Q: The site on this Rhodococcus GIY-YIG domain-containing protein mixes greasy and aromatic side chains with arginines and acids. How can a small helical binder cover the nonpolar surface while satisfying the charges around it?

A: That depends on which side chain goes where. The structures and outcomes discussed here are all computed rather than measured, so real binding may differ.

Q: Here is the target: MPHSQFPPFELHFGSDIDHYDEFYPPDPGFGYLYVIEFDTGWIKVGKTTNWLRRRSDNLAKYRKLGWAVTRAPWKSCLLSNKSPDDRTPSDLGALEQRLLREARRTSDQREFNPSVRGIGRDPSKPAATELFSGCSFDYLTAYADVLARTDAFR

And here is the starting 65-residue minibinder: MSLSSRRSLKKMAFNRLKEDFEEQWKDVKKYAKENPEDPEAREAFEKAERFFKRIMKLQKAVESE

How do they meet?

A: Residues numbered up to 65 are the binder's here, and higher numbers are the target's. Helix 1 lays L9, A13 and L17 along Y139, Y143, V146 and L147, while D20 pairs with R98 and R101. Helix 2 gathers around T150. Each mutant is compared with the parent, the best design so far.

Q: What does Q24E do?

A: Predicted binding is improved. Q24 in helix 1 hydrogen-bonds to R98, and glutamate turns that into a salt bridge with little change in shape. A full negative charge probably suits this arginine-rich patch better. This mutant becomes the parent.

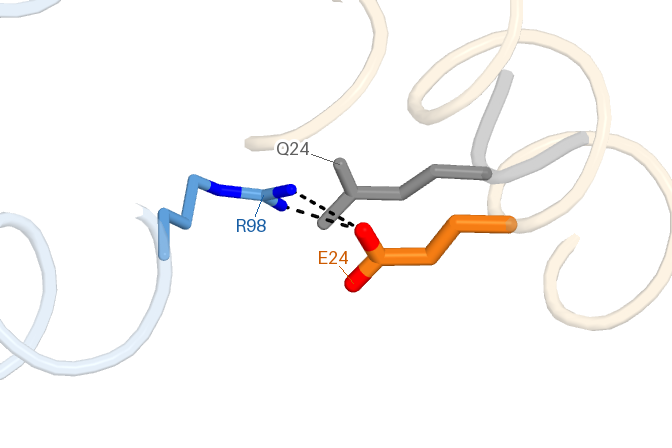
Q24E beside R98, with the old side chain gray, the new one orange and target residues blue. Here and below, any dashes link polar atoms that lie close in one sampled model; some don't hold up in repeat predictions, and the text doesn't count them.

Q: What about R6N, L9I and L58E?

A: Predicted affinity falls sharply. N6 loses arginine's light contacts around D138, though I9 still meets D138 and Y139. In helix 2, E58 keeps R149 and T150 but loses F153. Placing an acid against a partly nonpolar surface may be costly, but the edits cannot be separated.

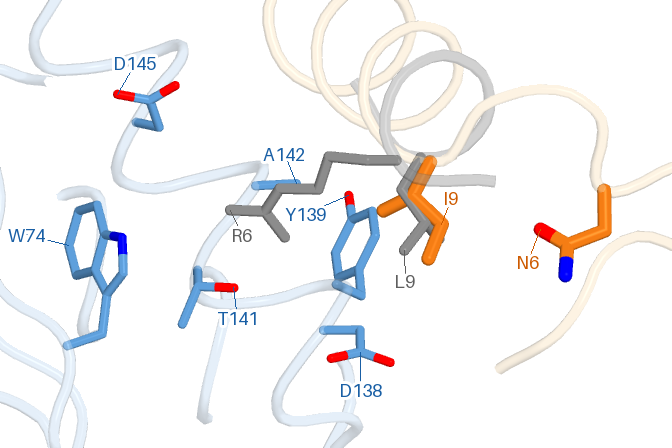
R6N and L9I near target D138, Y139, T141 and A142.

Q: And K10N, E24A and F51Y?

A: These are predicted to diminish binding greatly, and the binder has no reliable placement. The parent's K10–D145 and E24–R98 salt bridges both need charges that this mutant removes, a plausible cause. F51Y also adds a hydroxyl to the ring that lay against T150.

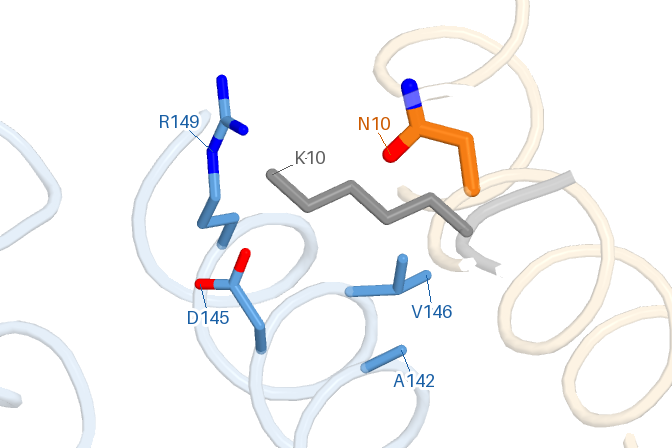
K10N overlaid on the parent's pose, near target D145 and R149.

Q: How do L9H, R16H and F51L fare?

A: Predicted binding is much reduced. H9 retains leucine's partners. H16 hydrogen-bonds to R105 but gives up the E102 salt bridge and the Y143 contact. L51 no longer holds T150, perhaps because it lacks the ring's reach. Any of the three could contribute.

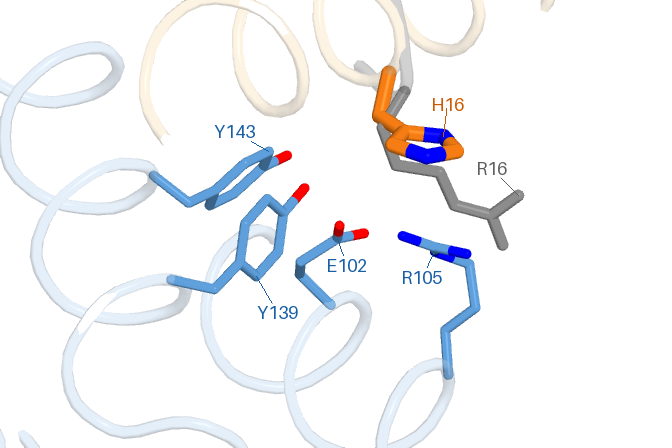
R16H among target E102, R105, Y139 and Y143.

Q: Suppose the edits are L17N, F21Y and L58P?

A: Predicted affinity drops steeply, leaving no dependable pose. L17 had nestled against Y143 and L147, where a polar amide is probably a poor substitute. Proline at 58 may also disrupt helix 2, and the ring at 21, formerly against R98, becomes more polar.

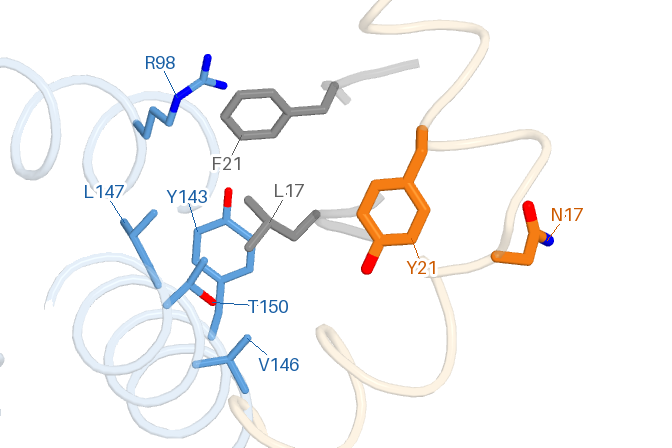
L17N and F21Y overlaid on the parent's pose, near target R98, Y143 and L147.

Q: What happens with R16F, L17Q and L58I?

A: Again predicted binding is greatly reduced, with no trustworthy arrangement. Position 17 turns polar, F16 cannot pair with E102, and a branched isoleucine replaces the leucine touching R149, T150 and F153. The loss of L17 is a recurring suspect, though it is not isolated.

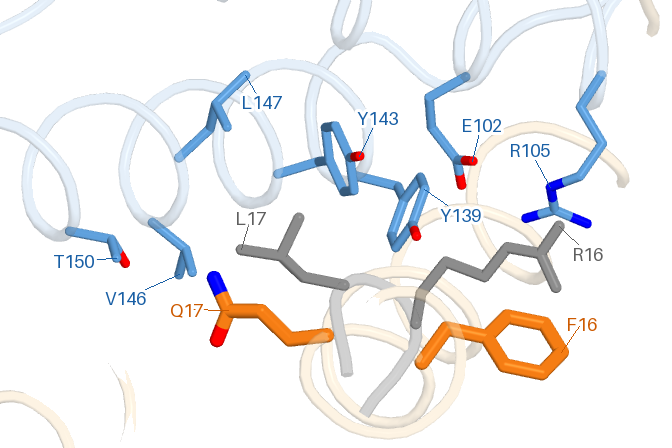
R16F and L17Q overlaid on the parent's pose, near target E102, Y143 and L147.

Q: Does E65N matter?

A: Predicted binding is essentially unchanged. Neither side chain at the binder's C-terminus makes a lasting target contact, so the charge there seems unimportant. The parent keeps E65.

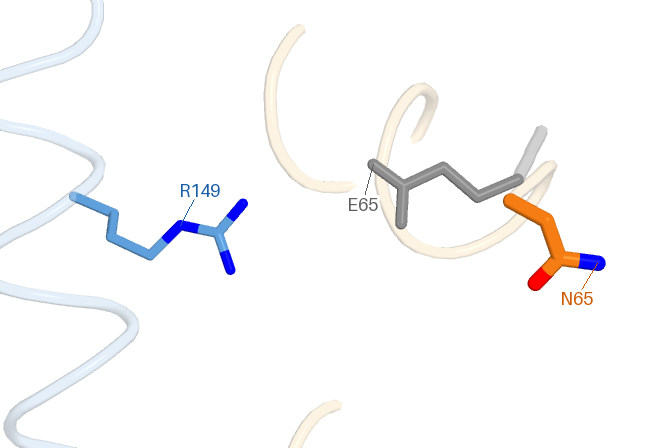
E65N shown with target R149.

Q: What comes of F14V, R54A and L58H?

A: They are predicted to boost binding greatly. V14 keeps the V146 contact. A54 gives up a hydrogen bond to the T150 backbone, but removes a positive charge beside R154 and lies against both F153 and R154. H58 retains leucine's partners, adds V146 and hydrogen-bonds to T150, while A61 now reaches F153. Less repulsion and a ring that can also hydrogen-bond may both help. All three edits enter the parent.

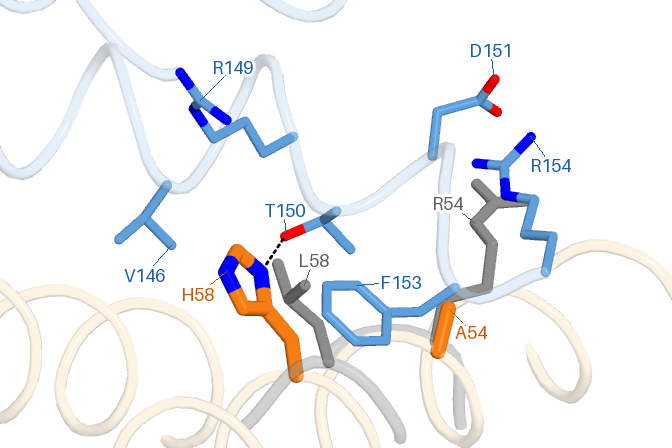
R54A and L58H against target V146, T150, F153 and R154.

Q: What about R6W, L9N and K57F?

A: Predicted affinity falls a long way. W6 touches A142 but loses arginine's hydrogen bonds to T141 and the D138 backbone. N9 presents a polar group to Y139, and F57 only grazes F153, which lysine had contacted well. H58 also loses its hydrogen bond, so the cost may be spread over both helices.

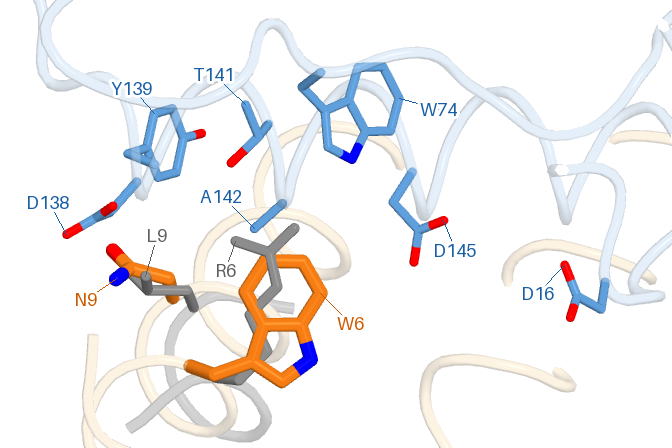
R6W and L9N near target D138, Y139, T141 and A142.

Q: And V14R, E24H and H58G?

A: A large reduction in binding is predicted. R14 still touches V146, but H24 loses the salt bridges to R98 and R101, and G58 has no side chain to offer. A54, K57 and A61 all leave F153, suggesting that H58 helps seat this stretch of helix.

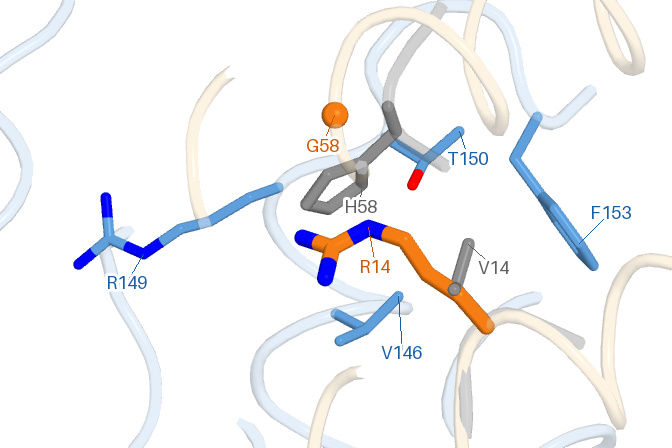
V14R and H58G near target V146, R149, T150 and F153.

Q: How do M12V, R16G and R50E compare?

A: Predicted affinity stays about level, so the parent stands. G16 loses the E102 salt bridge but also the like-charge encounter with R105, while V12 and E50 make firmer contact with Y139 and R154, respectively. Gains may offset losses, but R16 appears dispensable in this combination.

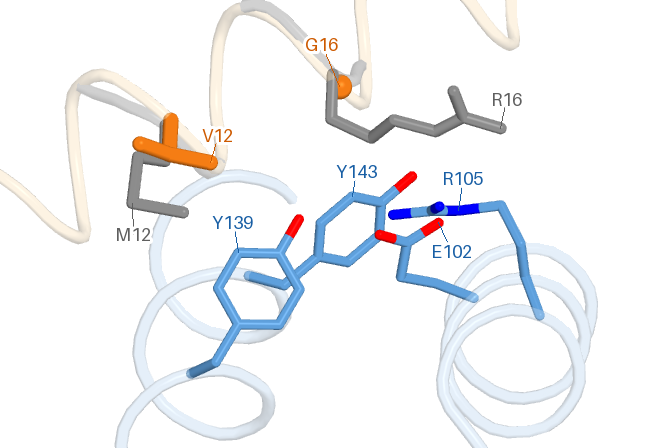
M12V and R16G near target E102, R105, Y139 and Y143.

Q: What do R16E, L17F and A54R do?

A: They are predicted to diminish binding severely, and no pose is convincing. E16 would face the acidic E102, F17 may crowd the space beside Y143 and L147, and R54 restores a positive charge near R154. These explanations rest on the parent's geometry.

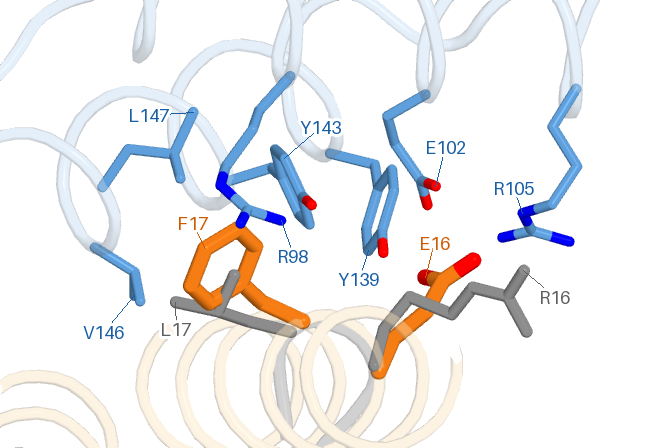
R16E and L17F overlaid on the parent's pose, near target E102, Y143 and L147.

Q: What about A54G with H58L?

A: Predicted binding is reduced. G54 only brushes T150 and F153, and L58 keeps just V146, losing the hydrogen bond. Both alanine's methyl group and histidine's polar ring plausibly help secure helix 2.

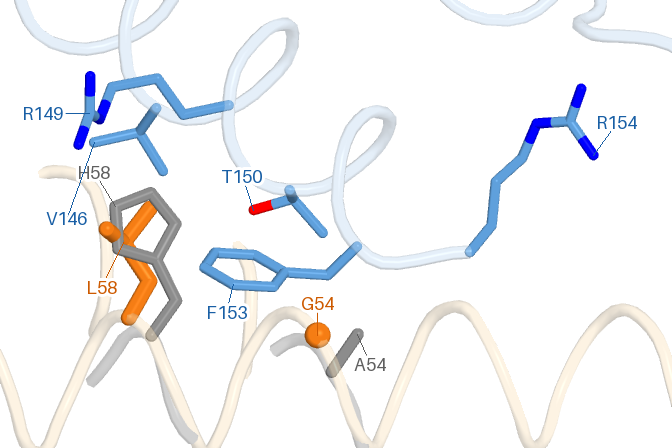
A54G and H58L near target V146, T150, F153 and R154.

Q: And E49D with R50D?

A: Predicted affinity rises. Position 49 stays clear of the target, and position 50 only skims R154 before and after, so direct contacts explain little. Replacing a positive charge with a negative one near R154 may help, although the mutant containing R50E showed no net gain. Elsewhere, F21 gains P89, and F51 trades R154 for P89 and S90 in a target loop. Both edits carry forward.

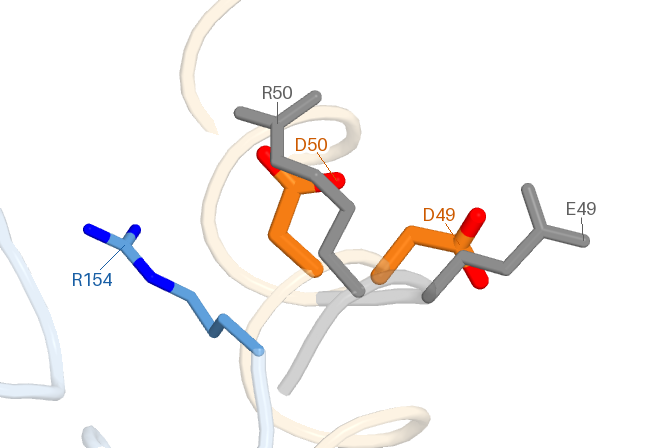
E49D and R50D shown with target R154.

Q: How do M12F, K47M and F51K fare?

A: Predicted binding is far weaker. F12 still meets Y139, but M47 loses lysine's hydrogen bond to T88, and K51 abandons P89, S90 and T150, merely grazing D151. D20 also loses both salt bridges. Weakening the hold on the loop may unsettle this whole end of the interface.

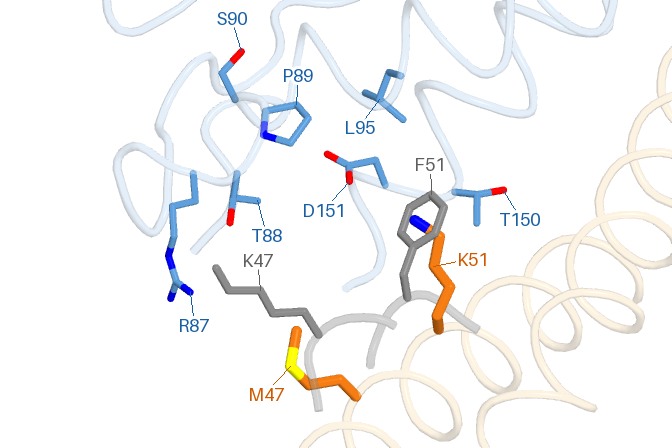
K47M and F51K near target T88, P89, S90 and T150.

Q: What does A54L do alone?

A: It is predicted to diminish binding sharply. Alanine sat against F153 and R154, whereas leucine has only faint contact with T150 and F153. F21 and F51 also lose the loop. The larger side chain probably props helix 2 away from the target.

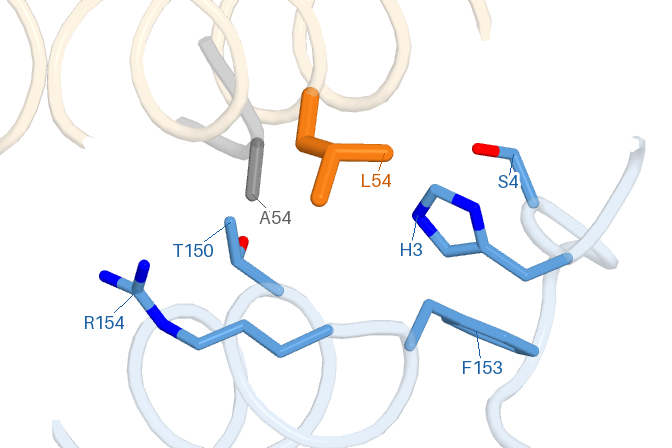
A54L beside target T150, F153 and R154.

Q: And R16A with I55E?

A: Predicted affinity falls. A16 loses E102 and R105 and only brushes the tyrosines. E55, replacing an isoleucine that skimmed T150, forms a salt bridge with R149, but the binder shifts and A13 and V14 leave V146. Since an earlier mutant tolerated glycine at 16, I55E may be responsible, though neither edit is isolated.

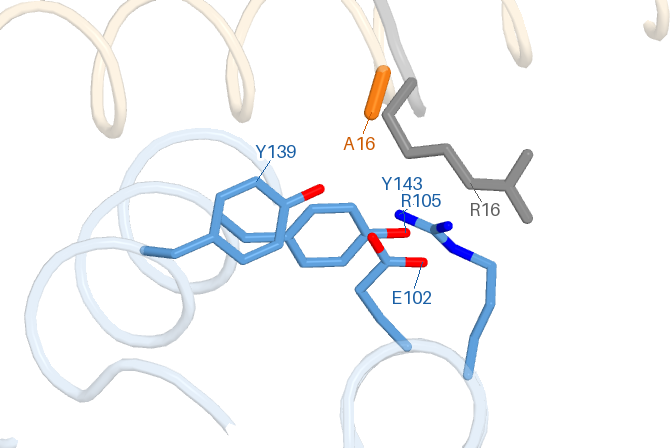
R16A near target E102, R105, Y139 and Y143.

Q: Which design is best overall?

A: The one carrying F14V, Q24E, E49D, R50D, R54A and L58H. Its predicted binding is greatly improved over the start, and its interface is modelled with confidence.

Its sequence is: MSLSSRRSLKKMAVNRLKEDFEEEWKDVKKYAKENPEDPEAREAFEKADDFFKAIMKHQKAVESE

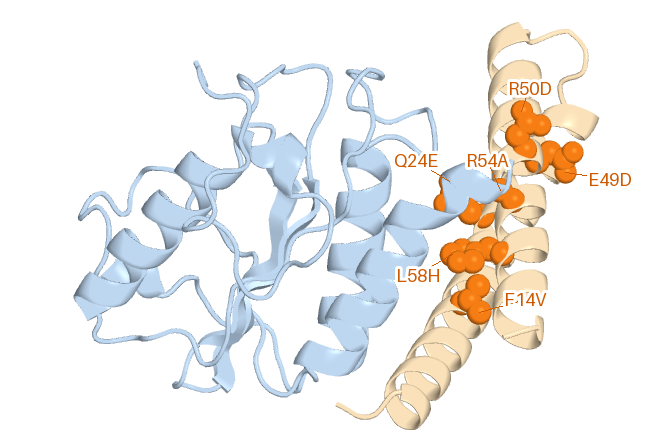
The final complex, with the target pale blue, the binder pale orange and side chains that differ from the start as orange spheres.

Q: So what does this target want from a binder?

A: The predictions favor a nonpolar face on helix 1, with L9, A13, V14 and L17 along Y139, Y143, V146 and L147, and acids at 20 and 24 facing R98 and R101. They favor phenylalanines at 21 and 51 against P89, with K47 reaching T88. Helix 2 does best with a small alanine at 54 beside F153 and R154, and a histidine at 58 that hydrogen-bonds to T150. Positions 16 and 65 appear more forgiving.

They disfavor bulk at 54, replacing L17 or F51, and losing the acid at 24 or the histidine at 58. Positive charge near R154 also looks best avoided. The support for E24 and against leucine at 54 comes from single edits, while the other preferences are inferred from contacts and combined edits.